Target, a DUF2577 domain-containing protein from Caproiciproducens (possibly a single domain of it): MEDNPYVKIVQLVRNQADRQIPTLFRLGTVISPNPLKIDVSSTVQDEGALFKNAALGELESGDSVLLVTLDGDQHFIILCKVVGV

Starting antibody Fv: VH: DVQLQESGPSLVKPSQTLSLTCSVTGDSVTRRAWSWIRKFPGNRLEYMGFVLQSGLAVYNPSLKSRISITRDTSKNQYYLDLNSVTTEDTATYYCANAKMEYWGQGTLVTVSA VL: DIVLTQSPATLSVTPGNSVSLSCRASQSISKYLHWYQQKSHESPRLLIKYVSKLMSGIPSRFSGSGSGTDFTLSINSVETEDFGMYFCQQGYNDGFTFGGGTKLEIK

The two are predicted to dock like this:
């Protein structure tokens, strides 16, 4: 039986998705809202590395945030505040 | 319901280290940032610093050479160590979450010879 | 450092009357101004966040206003349980500066 090209394409896409399943998401804690400083995985990120959701409300020290990493943890987008339930 | 309780000595001699414990119930010490605040005689409040969810501490610059805030996740506690105290460190010490929504009862610490 | 100046230092009022407490910041802090109440022998209690957001369980006679550098806590029809210290606090940066407080006392 010859290999099915469709099966090979599905396997390739699945393999690429598995390699990108490593979390692009990070949890962080706000150190200061002005100037903006976030502790991301025990590394302090400042305004040079941070972007935020334009609809994001005020941040305050101690807030937990969800971030998406860019450029191999060179830049982060703050998506939202998170709370425990 | 998050509850905080300070404990430690009520009297400390000058030049010694003031050491306080905050016991946290109703939440994990790793899920929030936690702070220490003190109130001097005369009703002046001073923020001292906080420890983040990661364990990184951020201190008031006026105290940074003398202060240490640490935690013990197994006991669900966090700590204040203030070195080289003087009589001017006499105050009521409060633990609180960093957002200051939950406060302990406060403990008066007197620094006296 | 951001300095918060509260005035008056003491405010005497007869229960039933309304009062306003002032907090002025040495630089703009946008809306990062919070209010606390501390009664005798009690811990501080957060009343209002972000100038005007009343915390759960706080009576509606409390309200806040202002922006930038000038902020006001208002108490409509003061009740006997309202007497005590009131502090403003800035959350604009990680300095967490408090005002010197206003003592609200019975006239």
């Amino acid at each position: 039986m010859e290999d099915n090209p469709y099966v090979k394409i599905v396997q390739l896409v699945r393999n690429q998705a598995d390699r990108q399943i490593p979390t692009l998401f990070r949890l962080g804690t706000v150190i200061s809202p002005n100037p903006l400083k976030i502790d991301v995985s025990s590394t302090v990120q400042d305004e040079g590395a941070l972007f935020k959701n334009a609809a994001l409300g005020e941040l305050e020290s101690g807030d937990s945030v969800l971030l998406v990493t860019l450029d191999g943890d060179q830049h982060f987008i703050i998506l939202c505040k998170v709370v425990g339930v | 319901d998050v509850q905080l309780q300070e404990s430690g000595p009520s009297l400390v001699k000058p030049s010694q280290t003031l050491s306080l414990t905050c016991s946290v119930t109703g939440d994990s010490v790793t899920r929030r940032a936690w702070s220490w605040i003190r109130k001097f005689p005369g009703n002046r409040l001073e923020y001292m610093g906080f420890v983040l969810q990661s364990g990184l501490a951020v201190y008031n610059p006026s105290l940074k050479s003398r202060i240490s805030i640490t935690r013990d996740t197994s006991k669900n506690q966090y700590y204040l160590d203030l070195n080289s105290v003087t009589t001017e460190d006499t105050a009521t010490y409060y633990c609180a979450n960093a957002k200051m929504e939950y406060w302990g009862q406060g403990t008066l610490v007197t620094v006296s010879a | 450092d951001i300095v918060l100046t509260q005035s008056p230092a003491t405010l005497s009022v007869t229960p039933g009357n309304s009062v306003s407490l002032s907090c002025r910041a040495s630089q703009s802090i946008s809306k990062y101004l919070h209010w606390y109440q501390q009664k005798s022998h009690e811990s501080p209690r957060l009343l209002i966040k972000y100038v005007s957001k009343l915390m759960s369980g706080i009576p509606s006679r409390f309200s806040g206003s202002g922006s930038g550098t000038d902020f006001t806590l208002s108490i409509n029809s003061v009740e006997t349980e309202d007497f005590g210290m009131y502090f403003c606090q800035q959350g604009y940066n990680d300095g967490f500066t408090f005002g010197g407080g206003t003592k609200l006392e019975i006239k």

The site combined strand residues of the target, including Thr29, Ile31 and Asp39, with a loop at Pro33 and Asn34 and an acidic stretch from Glu58 to Asp63. The heavy chain mainly covered the strands, and the light chain the loops. Residues labelled heavy or light belong to the antibody, and all others to the target. Numbering is sequential along each chain and follows no antibody scheme.

All structures and outcomes here are computed predictions, untested by experiment. Each candidate was made from, and compared with, the best design so far, called the parent sequence.

## Candidate 1

Heavy Ala33 to Ile, heavy Phe50 to Pro and light Tyr92 to Leu were combined. The alanine had grazed Gly62, the phenylalanine had rested on Ile31, and the tyrosine had packed against Asn34 while hydrogen-bonding to it through its backbone.

The candidate ranked far worse and was dropped. It could not be placed reliably on the target, so no contacts explain the result.

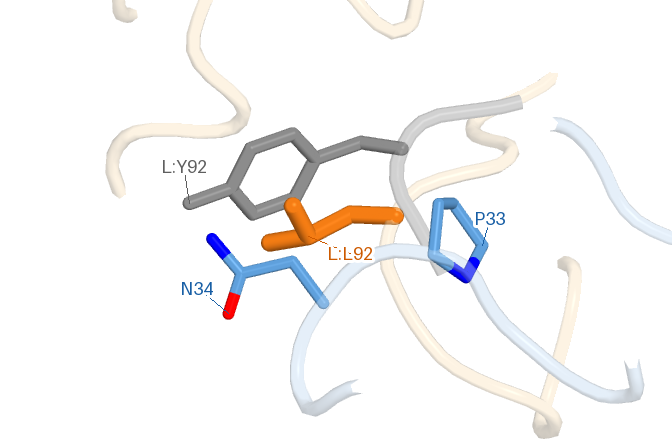
Light Tyr92 to Leu near Pro33 and Asn34, with the old side chain gray, the new one orange and target residues blue. The close-ups each come from a single predicted structure, whose polar contacts are dashed; the discussion ignores those that don't recur across predictions.

## Candidate 2

Heavy Leu56 to Arg changed a CDR-H2 residue in marginal contact with Asp39 and Val44. Light Tyr50 to Phe changed a CDR-L2 ring lying against Glu58.

The pair was predicted to boost binding and was carried forward. The arginine packed against Asp39 and Val44, formed a salt bridge with Asp39 and hydrogen-bonded to the Ser42 backbone, while the phenylalanine spanned Glu58 and Glu60. These gains plausibly outweighed lost heavy-chain contacts with Thr29 and Ile31.

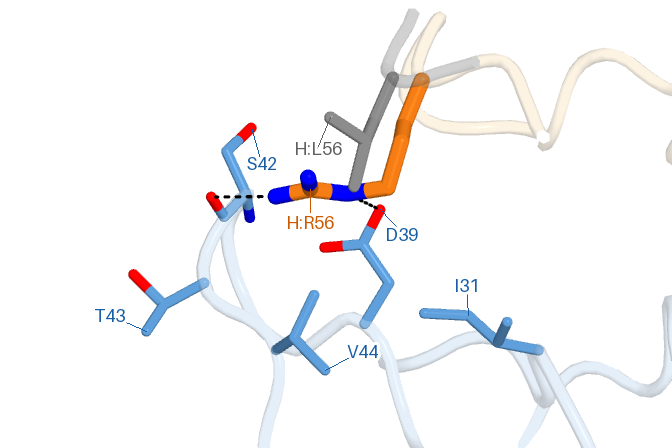
Heavy Leu56 to Arg, with target Asp39, Ser42 and Val44.

## Candidate 3

Heavy Arg56 to Leu and light Phe50 to Tyr reverted the residues contacting Asp39 and the loop glutamates. Light Phe96 to Pro replaced a CDR-L3 ring on Ser61.

The calculation disfavored the set, and the parent sequence stayed. The Asp39 salt bridge disappeared, the tyrosine packed only against Glu58, and the proline made no lasting contact. Each loss may have contributed.

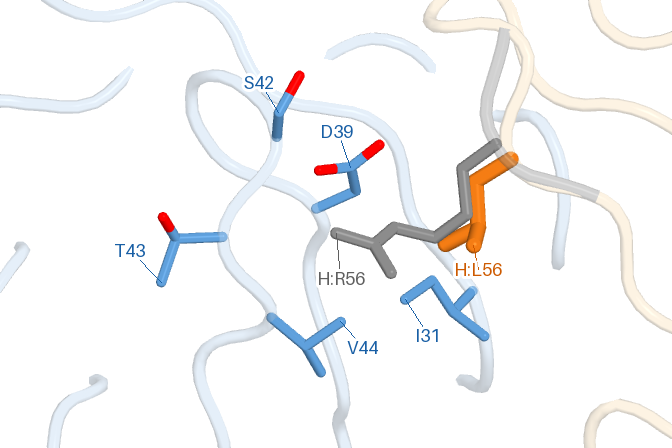
Heavy Arg56 to Leu, with target Asp39, Ser42 and Val44.

## Candidate 4

The mutations were light Phe50 to Arg, at Glu58 and Glu60; light Asp94 to Asn, at Ile31 and Ser32; and light Phe96 to Leu, at Ser61.

This candidate was predicted to bind more weakly and was discarded. The arginine paired with Glu60 but approached the positive Lys81, and the leucine hardly reached Ser61. The asparagine preserved its packing, so repulsion and the missing rings were plausible costs.

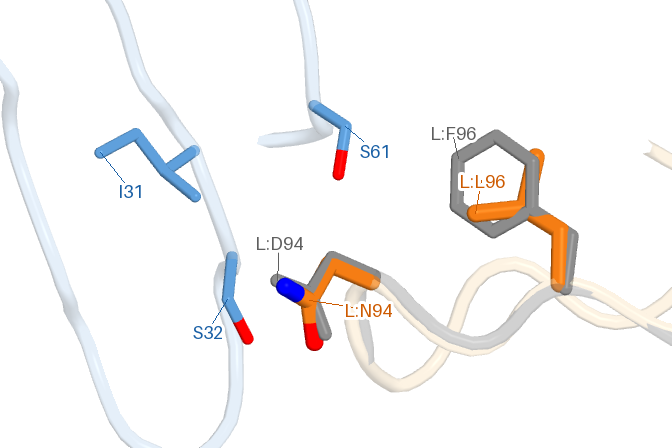
Light Asp94 to Asn and light Phe96 to Leu, with target Ile31, Ser32 and Ser61.

## Candidate 5

Light Lys31 to Asn altered a CDR-L1 residue resting on Glu58, and light Lys53 to Arg a CDR-L2 residue without a stable partner. Light Asn93 to Thr altered one that skimmed Ser32, Pro33, Asn34 and Ser61.

The candidate ranked better and became the parent sequence. Glu58 gained a hydrogen bond from the new asparagine and a salt bridge from the arginine. The threonine remained peripheral, suggesting that the benefit came from satisfying that carboxylate.

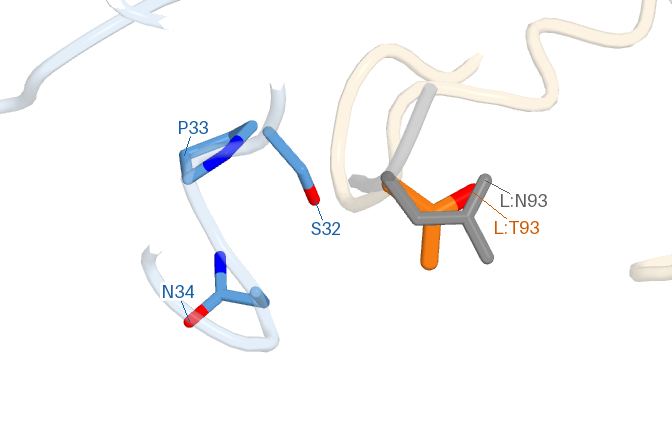
Light Asn93 to Thr, with target Ser32, Pro33 and Asn34.

## Candidate 6

Heavy Gln53 to Asn shortened a side chain hydrogen-bonded to Ser64 and the Gly62 backbone. Light Tyr32 to Thr removed a ring contacting Pro33, Glu58 and Leu59, and light Tyr92 to Ile removed the ring on Asn34.

The combination was strongly disfavored by the calculation and was not kept. No dependable binding geometry emerged, leaving the cause unresolved.

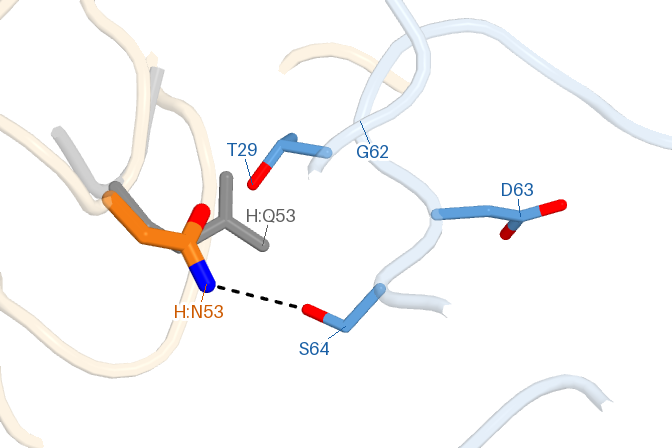
Heavy Gln53 to Asn, with target Thr29, Gly62 and Ser64.

## Candidate 7

Heavy Gln53 to Met replaced the amide bonded to Gly62 and Ser64. Light Tyr32 to Phe removed the hydroxyl of a residue bonded to the Leu59 backbone.

These mutations were predicted to diminish binding and were rejected. The methionine lay against Ser64 and the ring still covered Pro33 and Glu58, but their hydrogen bonds were gone. Packing alone apparently did not compensate.

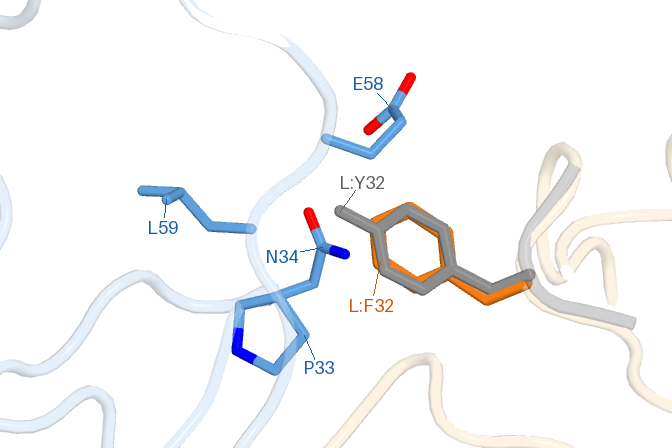
Light Tyr32 to Phe, with target Pro33, Glu58 and Leu59.

## Candidate 8

Heavy Arg56 to Asp, light Lys49 to Glu (in the framework) and light Arg53 to Glu reversed charges that had paired with Asp39, Glu60 and Glu58, respectively.

The candidate ranked worse, leaving the parent sequence unchanged. The new aspartate sat near Asp39, and neither new glutamate held a contact, consistent with repulsion from an acidic surface.

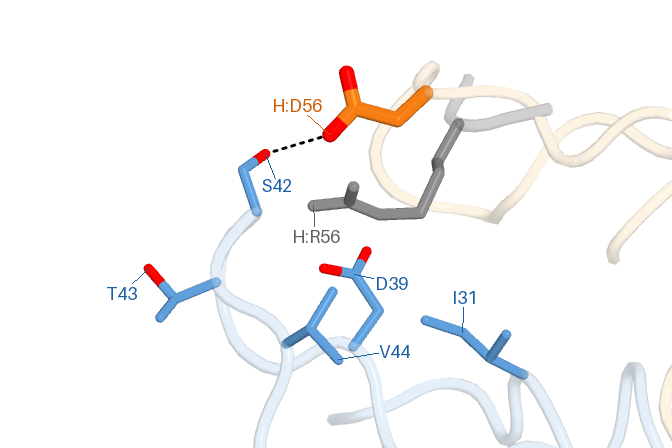
Heavy Arg56 to Asp, with target Asp39, Ser42 and Val44.

## Candidate 9

In CDR-L3, light Tyr92 to Leu and light Asp94 to Glu changed the residues lying on Asn34 and Ser32.

Much weaker binding was predicted, and neither was retained. The leucine kept the packing and backbone-to-backbone bond with Asn34 but lost the bond to its side chain. The glutamate added a salt bridge with Lys37. These modest changes did not explain so large a drop.

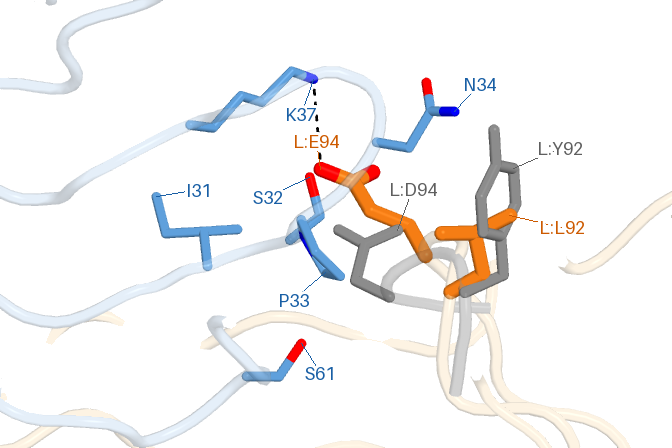
Light Asp94 to Glu and light Tyr92 to Leu, with target Ser32, Asn34 and Lys37.

## Candidate 10

Heavy Phe50 to Leu replaced a ring now resting on Ser61. Light Thr93 to Ile replaced a residue loosely touching Ser61 and the Ser32 to Asn34 segment.

The pair was disfavored by the calculation and dropped. Both new side chains made only glancing contact, light Tyr92 lost a hydrogen bond to Asn34, and light Asp94 left Ser32. A disturbed CDR-L3 may have added to the loss of the ring.

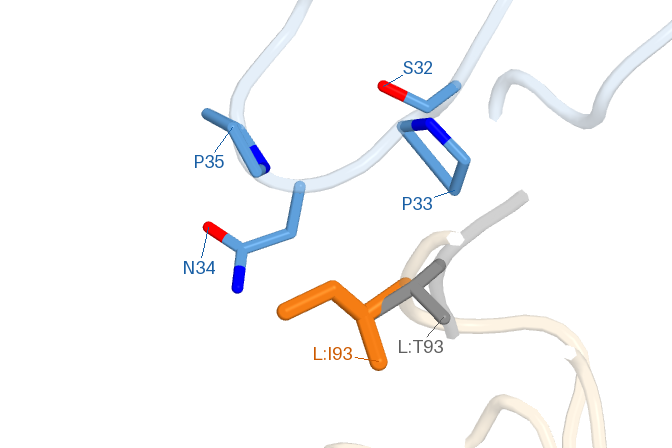
Light Thr93 to Ile, with target Ser32, Pro33 and Asn34.

## Candidate 11

Light Phe50 to Tyr, at Glu58 and Glu60, was joined by light Asp94 to Gln, at Ser32, and light Ser52 to Asn, at a position without steady contact.

The candidate ranked far worse and was set aside. The tyrosine did not pack against Glu60, and light Asn31 lost its packing on Glu58. The other mutated positions showed no change in contacts, so the size of the penalty remained unexplained.

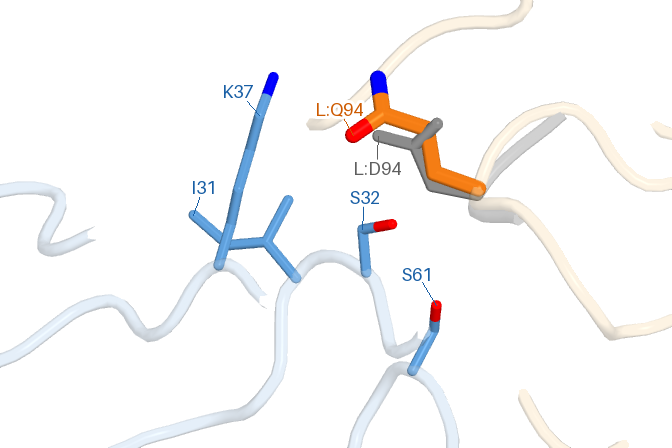
Light Asp94 to Gln, with target Ile31, Ser32 and Lys37.

## Candidate 12

The mutations were heavy Val29 to Ile, heavy Leu52 to Ile and heavy Val58 to Ile. The first position had no persistent target contact, the second lay on Thr29, and the third just reached Ile31.

Predicted to bind more tightly, this candidate became the parent sequence. Heavy Ile52 contacted Asp39 as well as Thr29, heavy Ile58 settled against Ile31, and heavy Gln53 regained a hydrogen bond to Thr29. Heavy Ile29 stayed out of contact, so a closer fit of CDR-H2 to the strands was the likeliest reason.

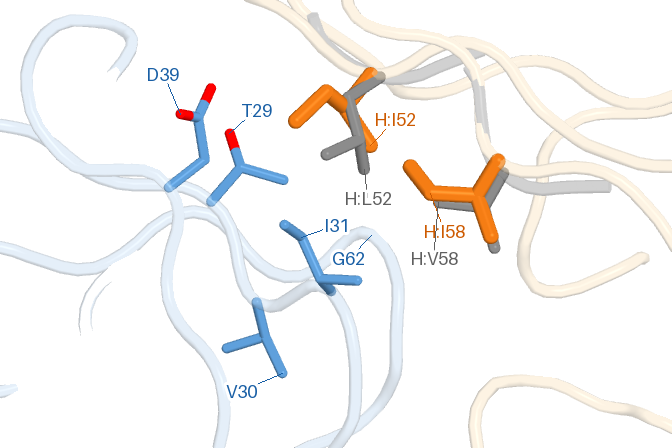
Heavy Leu52 to Ile and heavy Val58 to Ile, with target Thr29, Ile31 and Asp39.

## Candidate 13

Heavy Gln53 to Arg replaced the hydrogen-bond partner of Thr29, Gly62 and Ser64, and light Arg53 to Trp the salt-bridge partner of Glu58.

The mutations were predicted to diminish binding and were not adopted. The new arginine only brushed Leu27, Thr29 and Ser64, and the tryptophan found no stable contact. Lost polar interactions at either site could account for this.

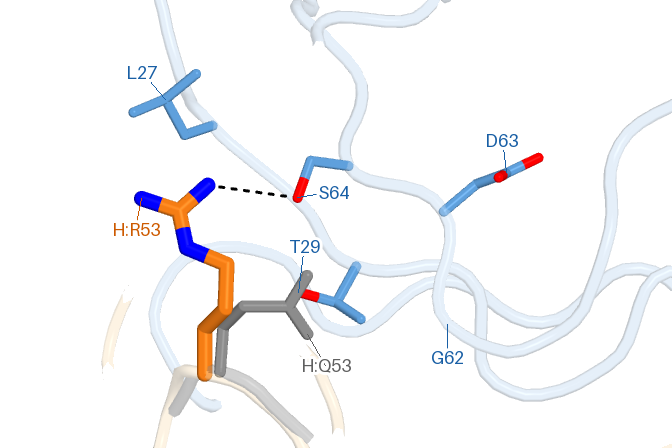
Heavy Gln53 to Arg, with target Leu27, Thr29 and Ser64.

## Candidate 14

Heavy Phe50 to Asp and light Phe96 to Tyr changed the rings packed against Ser61.

The result ranked worse, and the parent sequence stood. The tyrosine maintained its contact, whereas the aspartate held none. Trading a ring for a short acid near an acidic stretch was the more probable cost.

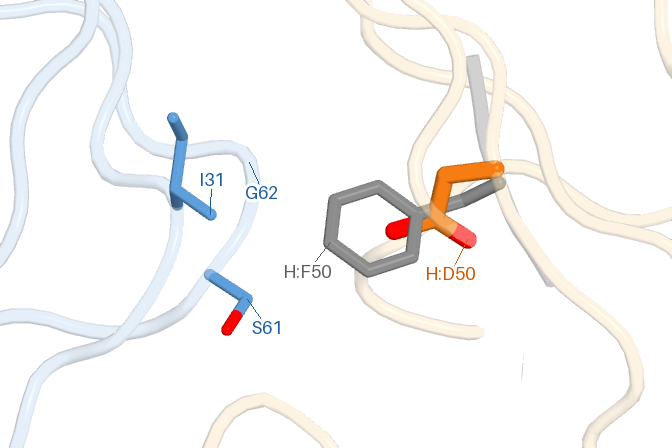
Heavy Phe50 to Asp, with target Ile31, Ser61 and Gly62.

## Candidate 15

This candidate carried heavy Ile52 to Ala, at Thr29 and Asp39; heavy Arg56 to Leu, at Asp39, Ser42 and Val44; and light Phe96 to Pro, at Ser61.

It was predicted to bind more weakly and was discarded. The alanine reached only Thr29, the leucine touched Asp39 without pairing its charge, and the proline lost Ser61. Reduced packing and the missing salt bridge probably both mattered.

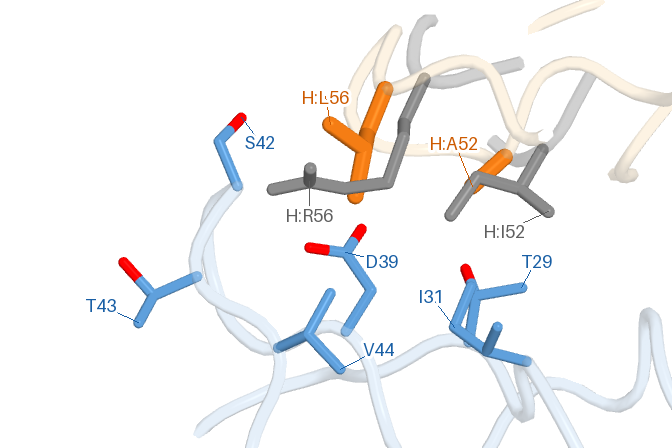
Heavy Arg56 to Leu and heavy Ile52 to Ala, with target Thr29, Asp39 and Ser42.

## Candidate 16

Heavy Ala98 to Met enlarged a CDR-H3 residue that grazed Ser61. Light Phe50 to Leu replaced the ring on Glu58 and Glu60, and light Tyr92 to Lys the ring on Asn34.

The calculation strongly disfavored the set, which was rejected. The methionine packed against Ser61 and Gly62, but the leucine lost Glu58 and the lysine lacked the backbone-to-backbone bond with Asn34. Neighboring contacts with Leu59, Glu60 and Ser61 also disappeared, suggesting a wider shift.

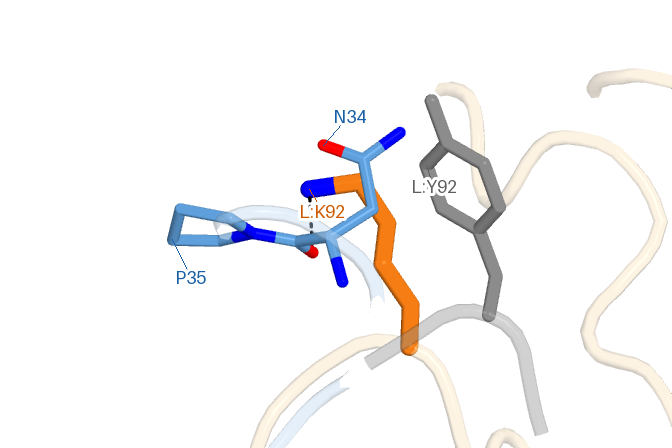
Light Tyr92 to Lys, with target Asn34 and Pro35.

## Candidate 17

Heavy Ser54 to Leu replaced a hydrogen-bond partner of Asp39, and light Tyr92 to Glu replaced the ring on Asn34.

This candidate ranked far worse and was not kept. The leucine only skimmed Asp39, Ser41 and Ser42. The glutamate preserved the Asn34 contacts, but light Asp94 came away from Ile31 and Ser32. The lost serine bond, the missing ring or the added negative charge could have been responsible.

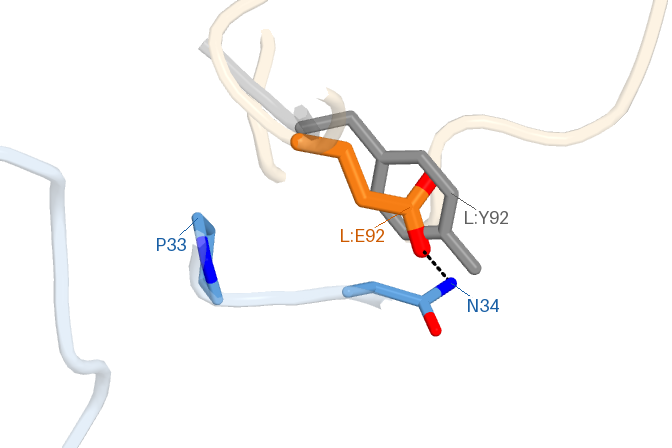
Light Tyr92 to Glu, with target Pro33 and Asn34.

## Final design

Candidate 12 was the best overall and ranked far better than the start. It carried heavy Val29 to Ile, Leu52 to Ile, Leu56 to Arg and Val58 to Ile. Its light chain carried Lys31 to Asn, Tyr50 to Phe, Lys53 to Arg and Asn93 to Thr.

Final sequence: VH: DVQLQESGPSLVKPSQTLSLTCSVTGDSITRRAWSWIRKFPGNRLEYMGFVIQSGRAIYNPSLKSRISITRDTSKNQYYLDLNSVTTEDTATYYCANAKMEYWGQGTLVTVSA VL: DIVLTQSPATLSVTPGNSVSLSCRASQSISNYLHWYQQKSHESPRLLIKFVSRLMSGIPSRFSGSGSGTDFTLSINSVETEDFGMYFCQQGYTDGFTFGGGTKLEIK

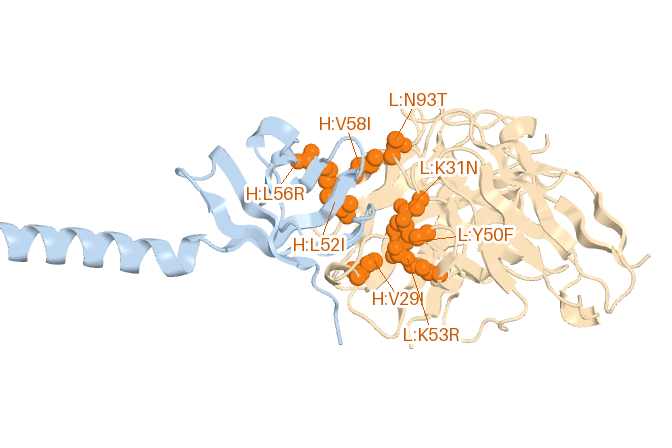
The final complex, with the target pale blue, the binder pale orange and side chains that differ from the start as orange spheres.

## What the predictions favor

The predictions favor positive side chains facing the target's acids: heavy Arg56 at Asp39, light Lys49 at Glu60 and light Arg53 at Glu58. Heavy Lys99 paired similarly with Asp63 but was never varied. Neutral hydrogen-bonding groups appear to suit heavy Gln53, heavy Ser54, light Asn31 and light Tyr32.

For packing, they favor heavy Ile52 and heavy Ile58 over the strands, with aromatic rings at heavy Phe50 and light Phe96 against Ser61, light Phe50 across Glu58 and Glu60, and light Tyr92 on Asn34. Every candidate that replaced light Tyr92 ranked far worse. Mutations always came in groups, however, so each single-position preference is an inference.

The calculations argue against removing those rings, placing acids opposite the target's acids, exchanging hydrogen-bonding side chains for hydrophobic ones, lengthening light Asp94, or introducing proline at heavy position 50 or light position 96.